The target was an NYN domain-containing protein from Acetobacteraceae.

Target sequence: MHLAYVDCSNLFIEAQKVSAVSHGLARSLADARDRRVTDLHYRLDLNRLMALLQWLEHPVRAMLFGSITASNAALWHHAEGAGFEVTVVERGFAGREKQVDTSLVARLCRDAYRDARPGLDRITLVAGDGDYLPAVQQLVADGFDVTLAYWAHASRELREAASRFQPLDPFVEDLSL

Starting minibinder sequence: SIEEEIRDFEVFLKMVNMATSVSDSQLDLIERAYYSLKDRPDKNEKLKELEIEFKKKLEKFKAQQ

Predicted starting complex, target first:
Amino acid sequence: MHLAYVDCSNLFIEAQKVSAVSHGLARSLADARDRRVTDLHYRLDLNRLMALLQWLEHPVRAMLFGSITASNAALWHHAEGAGFEVTVVERGFAGREKQVDTSLVARLCRDAYRDARPGLDRITLVAGDGDYLPAVQQLVADGFDVTLAYWAHASRELREAASRFQPLDPFVEDLSL
Amino acid sequence: SIEEEIRDFEVFLKMVNMATSVSDSQLDLIERAYYSLKDRPDKNEKLKELEIEFKKKLEKFKAQQ
Repeated sequence: MHLAYVDCSNLFIEAQKVSAVSHGLARSLADARDRRVTDLHYRLDLNRLMALLQWLEHPVRAMLFGSITASNAALWHHAEGAGFEVTVVERGFAGREKQVDTSLVARLCRDAYRDARPGLDRITLVAGDGDYLPAVQQLVADGFDVTLAYWAHASRELREAASRFQPLDPFVEDLSL
Repeated sequence: SIEEEIRDFEVFLKMVNMATSVSDSQLDLIERAYYSLKDRPDKNEKLKELEIEFKKKLEKFKAQQ
């Protein structure tokens, strides 16, 4: 069984930075960050993200976590249409995304320790924030096979703690609408 | 649309091309793609090219088992 957990808080904006470098709008990811350059026309296709998750291992049960904004309601319908189970949390104070990561971790840990079998079932985390490090460290220490799939500029410590790291950067153009 | 189907096959073929070995799950997906293309009526040239490429990959990875 493959369980996949997607934090989409920064997934799309970071994809736009990777696309900006790929198209020569920025010299590097550091340049894109420093100059705040994104490829505004780039749109990540959640159907193609699902296809990548299935390629890692099928069948997959994929869950997607995000927060409600006035501008993103259609995104959740697209995610459901692509086969994701969608969890949407209200934005916290100052529009912070911390409730998304705690909701994801709570669900992941419940599913892993209740239902998954260490060494037999696969877990994929699609996130780059170092705040996931304690959860990933604990899961790996308890024998779970955890793949981190994200852009290559994900937290170094997070990438190193996972059982495997699958960079998405080689697929940035293939994953677009 | 046929253009979107072709692009979906091209995206999948890129995933396959990046692999040096495949699991049983991955081999099953390659096999499904090949037979989906093989059994398709009215293939344009791009779909015929994709069928050939997936056949090559299926044969390559089956020989590694």

All structures and shifts in binding described here were predictions, not measurements.

The first candidate changed V to A at position 16, in the binder's first helix, and predicted binding was much stronger. Both side chains rested against the target's W55, so the smaller one probably let that bulky ring fit more comfortably. Nearby, the binder's R7 traded a hydrogen bond to the backbone of target E173 for a salt bridge with target D45. Binder D8 and V11 both reached target A51, while V11 left target D174. This candidate became the current lead.

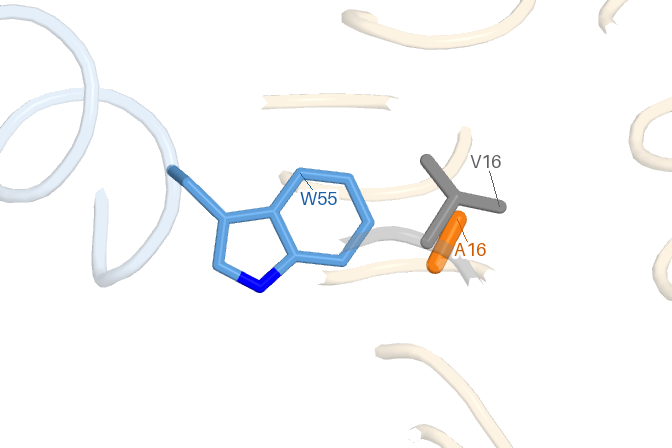
V to A at position 16 beside target W55, with the old side chain in gray, the new one in orange and the target in blue. The close-ups each come from a single predicted structure, whose polar contacts are dashed; some don't hold up in repeat predictions, and the text doesn't count them.

With D to T at position 8, predicted affinity rose. The aspartate had formed a salt bridge with target R48 and touched target A51, and threonine kept only the A51 contact. However, binder E10 took over the pairing with R48, and binder F12 reached target Q54, although contacts with target P170 and S176 were lost. Threonine's methyl group may have suited the small nonpolar A51 better than a carboxylate did. The change joined A16 in the current lead.

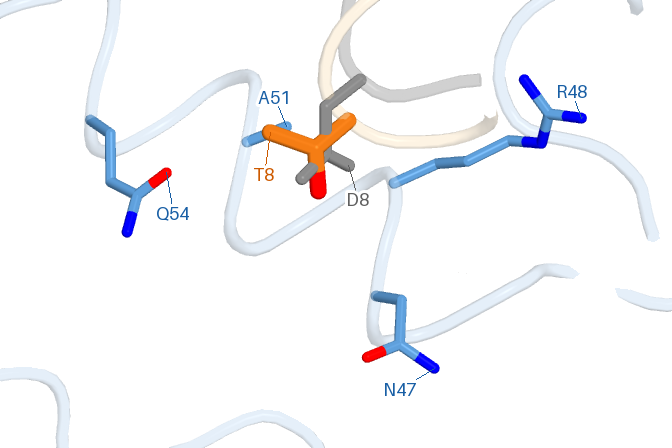
D to T at position 8, with target N47, R48, A51 and Q54.

Changing D to S at position 28, in the second helix, left predicted binding about the same. The aspartate's hydrogen bond to target H58 disappeared, as did one from the backbone of binder S25. Binder R32 formed a new one to the same histidine, which may have offset the loss. The current lead kept D28.

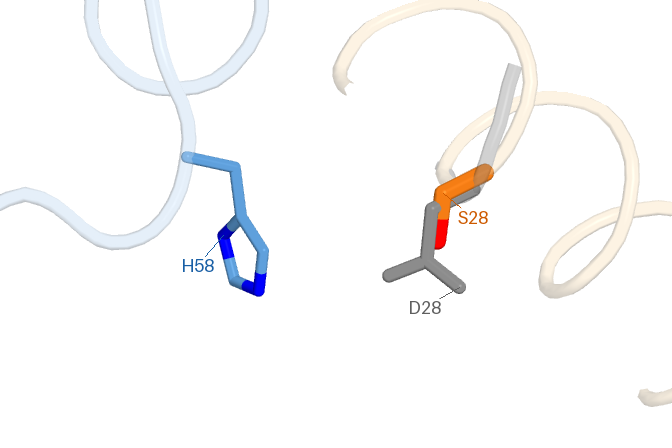
D to S at position 28, with target H58.

N to R at position 17 was predicted to be harmless, but offered no gain and was not retained. Neither side chain made lasting contact with the target. Neighbors along a helix point in different directions, which probably explained why a long, charged residue could be accommodated right beside binder A16.

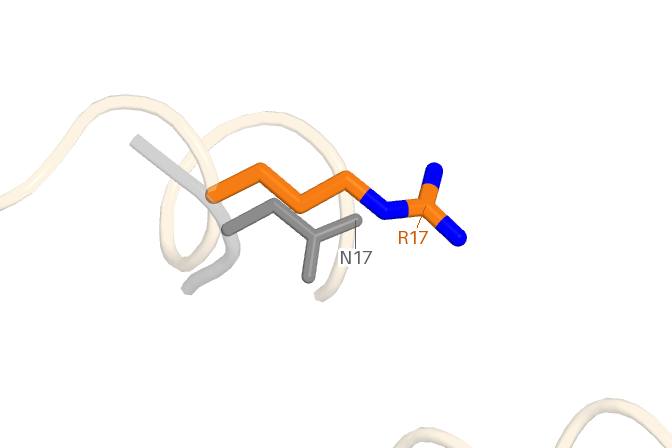
N to R at position 17, with no target residue near enough to show.

The next candidate carried S to T at position 23, and predicted affinity held steady. This residue lay in the loop between the binder's first two helices and had no persistent target contact in either form, so the added methyl group apparently had nothing to engage. The current lead stayed as it was.

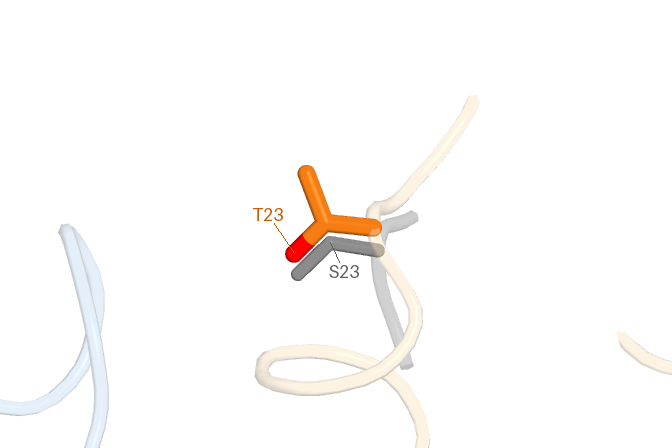
S to T at position 23, with no target residue close by.

A to Q at position 19, in the same loop, made the design much less likely to bind, by the model. Alanine had no stable target contact, whereas glutamine hydrogen-bonded to target W55, and binder M15 gained contact with target L52. Yet target H58 lost its hydrogen bonds to binder D28 and the backbone of binder S25. The longer side chain may have made its new bond at the cost of displacing the second helix. Alanine was kept.

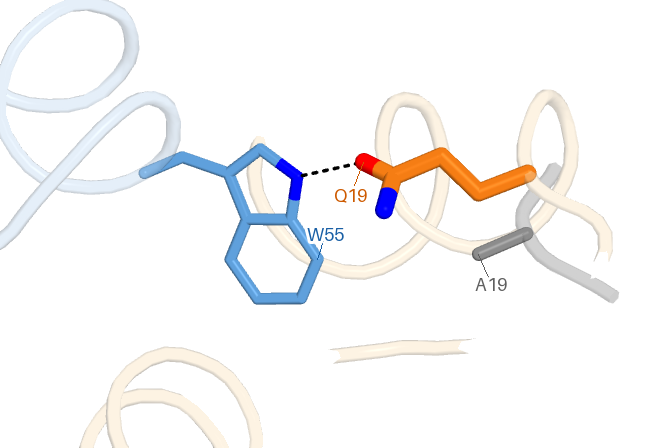
A to Q at position 19, with target W55.

Predicted binding was essentially unchanged by V to L at position 11. Valine had nestled against target R48, A51 and L52, while leucine lay against target R48, F171 and D174. The binder's R7 and E10 lost their salt bridges, but its R7 and K14 gained hydrogen bonds to the target backbone. One set of contacts seemed to have replaced another of similar worth, and the current lead retained valine.

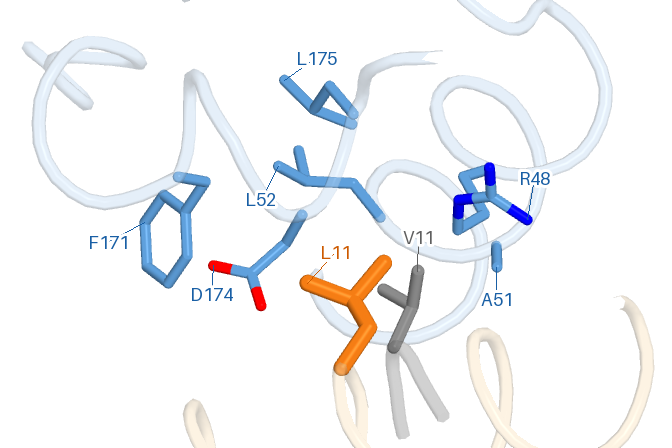
V to L at position 11, among target R48, A51, L52, F171, D174 and L175.

When F was changed to L at position 12, predicted affinity fell sharply. The phenylalanine had spanned target A51, Q54 and W55, but leucine reached only W55, and binder T8 also lost touch with A51. Hydrophobicity alone appeared insufficient here, probably because a broad, flat ring covered more of the target helix. The change was discarded.

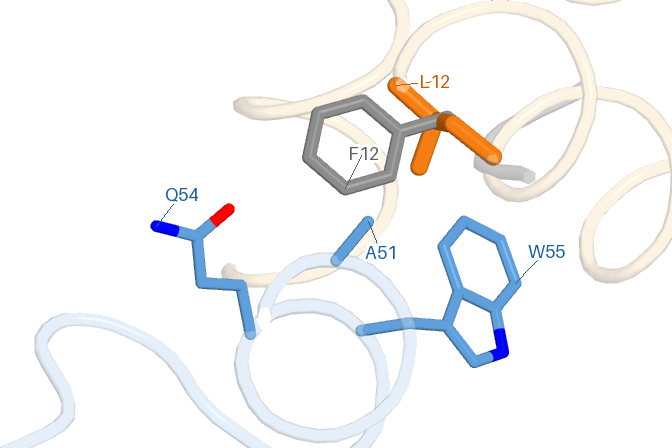
F to L at position 12, with target A51, Q54 and W55.

F to R at position 12 was predicted to be very harmful. Arginine can stack against aromatic rings, and it did keep contact with target W55, but it gave up target A51 and Q54. Binder R7 and E10 also lost their salt bridges, and E10 ended up near the like charge of target D174. A flexible, charged chain seemed unable to supply the ring's coverage, so F12 remained.

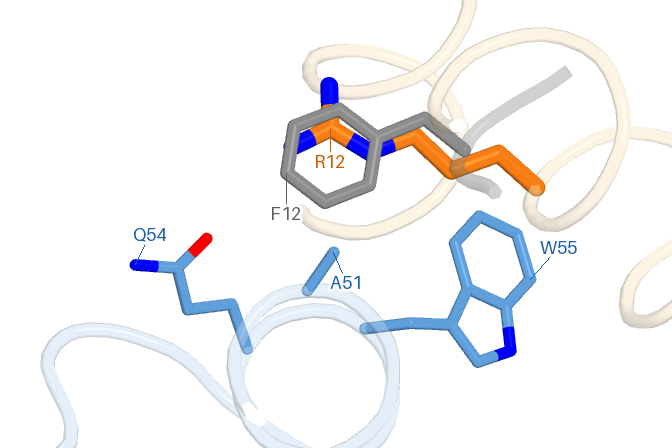
F to R at position 12, with target A51, Q54 and W55.

A candidate with A to T at position 16 had much weaker predicted binding than the current lead and was set aside. Alanine had sat against target W55, whereas threonine only grazed it. The salt bridge from binder R7 to target D45 was lost, along with contacts from binder T8 and V11 to target A51 and L52, respectively. Threonine branches close to the backbone, like the original valine, suggesting that such bulk disturbed the seating of the helix.

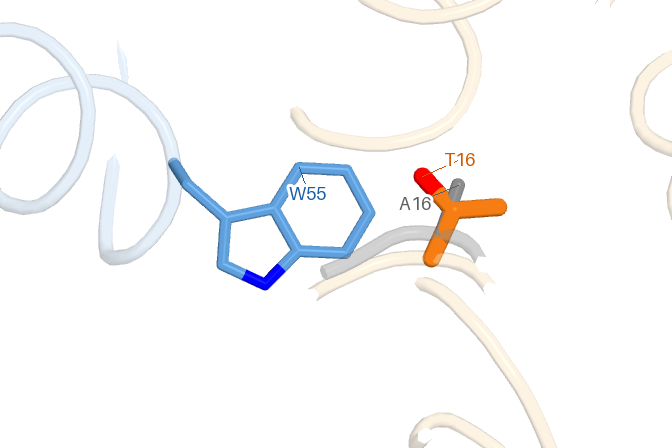
A to T at position 16, with target W55.

Reversing a charge, R to E at position 7, left the design about as likely to bind, by the model. Arginine had paired with target D45 while lying against the like-charged target R48. Glutamate still touched R48 and now faced a like charge at D45, but it hydrogen-bonded to target N47, as did the backbone of binder E4. With both charges present on this patch, either residue probably met a mixture of attraction and repulsion. Arginine stayed.

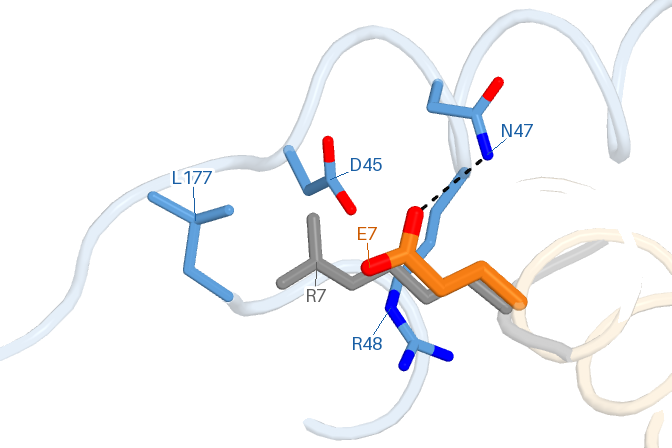
R to E at position 7, with target D45, N47, R48 and L177.

After A to D at position 16, predicted affinity fell steeply. Aspartate still touched target W55, but binder V22 lost its contact with that ring. The larger side chain may have crowded the site, and a carboxylate is costly to shield from water against a nonpolar surface. The current lead kept alanine.

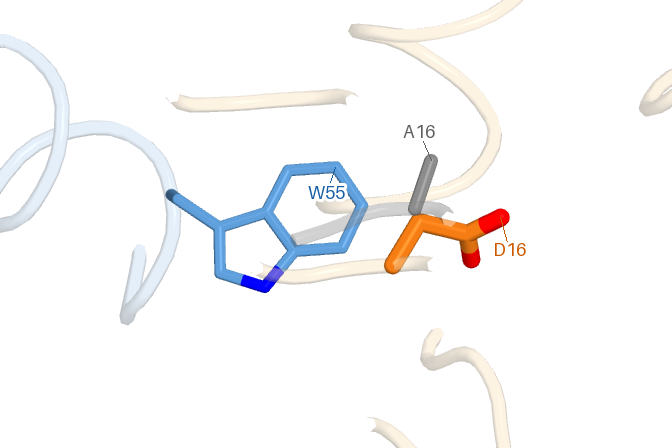
A to D at position 16, with target W55.

E to K at position 10 made little difference to predicted binding and was not adopted. The glutamate's salt bridge with target R48 vanished, and lysine found no regular partner on the target. Binder E4 paired with R48 instead, suggesting that several acidic positions along the first helix could serve this arginine.

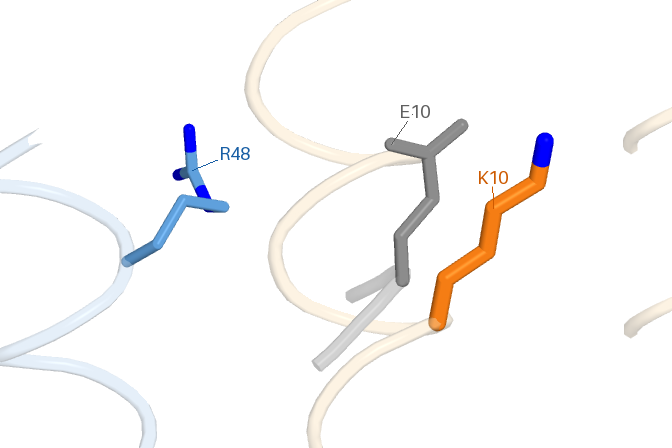
E to K at position 10, with target R48.

Predicted binding became much weaker with R to Y at position 7. Tyrosine preserved the contact with target R48 but lost the salt bridge to target D45. Unlike glutamate, it brought no new hydrogen bond in exchange, and its rigid ring may have been poorly suited to this charged patch. The change was dropped.

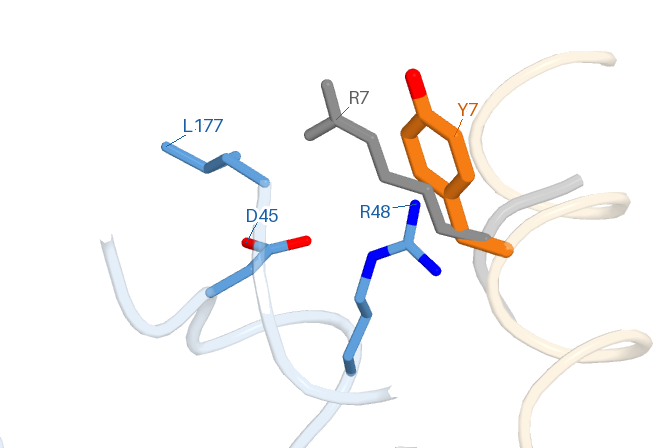
R to Y at position 7, with target D45, R48 and L177.

The change of A to E at position 16 was predicted to be strongly harmful and was rejected. Glutamate maintained contact with target W55, and binder M15 and M18 even gained contacts with target L52 and P170, respectively. The contacts alone therefore did not explain the result. Still, valine, threonine, aspartate and glutamate had all fared far worse than alanine, pointing to size as the likely common problem.

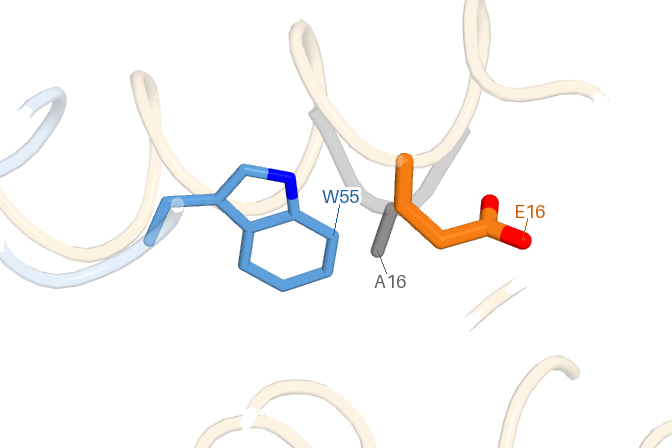
A to E at position 16, with target W55.

With L to I at position 29, in the second helix, predicted affinity fell. Both isomers lay against target W55 and H58, so no lost contact accounted for the difference. Moving the branch nearer the backbone may have made the fit less snug. Leucine was retained.

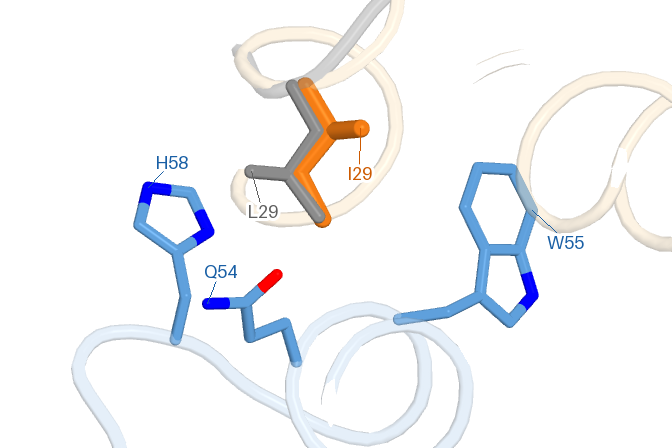
L to I at position 29, with target Q54, W55 and H58.

A candidate bearing M to I at position 15 was far less likely to bind, by the model. Methionine had bridged target W55 and F171. With isoleucine, the binder could not be placed reliably on the target, leaving the new contacts unknown. A long, flexible side chain was plausibly needed to reach both rings, and the current lead kept M15.

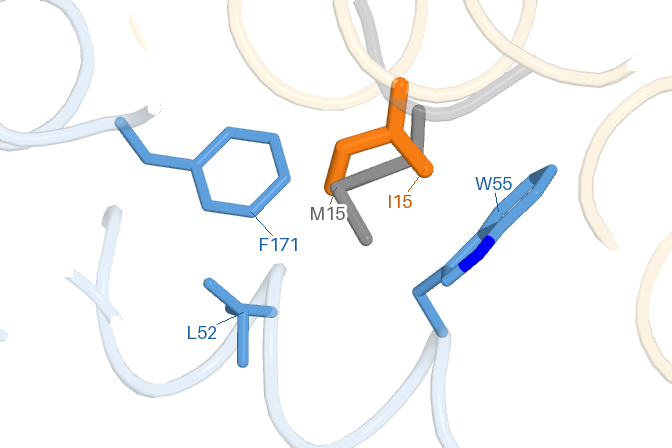
M to I at position 15, with target L52, W55 and F171.

R to L at position 7 gave weaker predicted binding and was not carried forward. Like tyrosine, leucine touched target R48 without replacing the salt bridge to target D45, though its penalty was smaller. Together, the variants suggested that this position benefited from a polar interaction with the target, which either arginine or glutamate could provide.

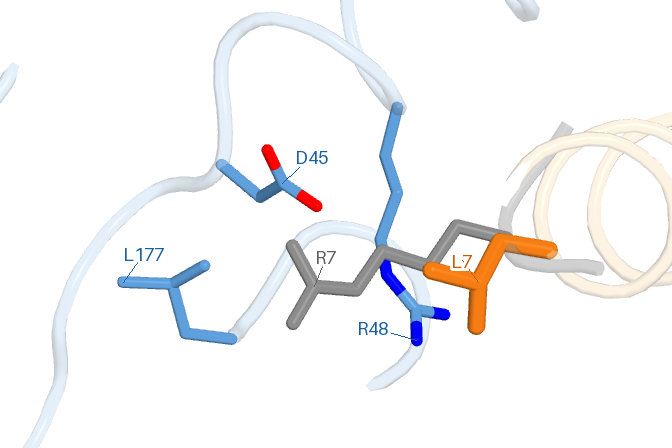
R to L at position 7, with target D45, R48 and L177.

The best design overall was the second candidate, which combined V to A at position 16 with D to T at position 8. Its predicted binding was much stronger than that of the starting design, and its interface was modelled with confidence.

Final minibinder sequence: SIEEEIRTFEVFLKMANMATSVSDSQLDLIERAYYSLKDRPDKNEKLKELEIEFKKKLEKFKAQQ

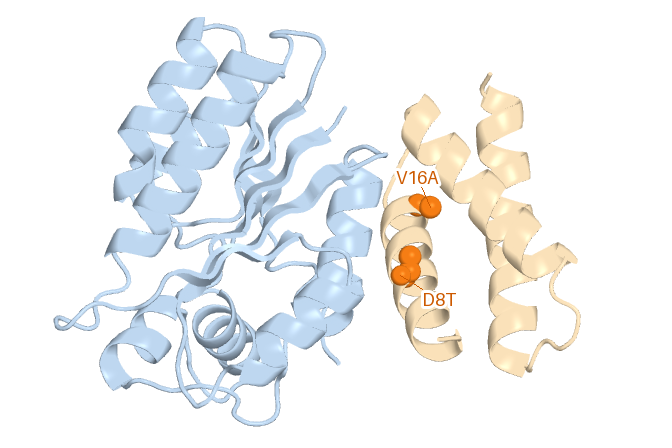
The final complex, with the target in pale blue, the binder in pale orange and the changed binder side chains, T8 and A16, as orange spheres.

The predictions favored a binder that fitted closely around the target's W55, using F12, M15 and A16 from its first helix, V22 from its loop, and Q26, L29 and I30 from its second helix. Shape appeared to matter as much as hydrophobicity. The preferred side chains were an aromatic ring at binder position 12, a flexible methionine at 15 that also reached target F171, a small alanine at 16, and leucine rather than isoleucine at 29. Binder positions 22, 26 and 30 were not varied, nor was binder K14, which formed a salt bridge with target D174.

Around this core, the predictions allowed more freedom. They favored threonine over aspartate at binder position 8, beside target A51, and accepted valine or leucine at 11. At binder position 7 they accepted either arginine or glutamate, each making a polar contact in the target patch of D45, N47 and R48. Polar contacts from binder positions 10 and 28 were dispensable where another residue stepped in. The changes to avoid, by the model, were extra bulk at binder position 16, glutamine at 19, loss of the ring at 12, isoleucine at 15 or 29, and tyrosine or leucine at 7.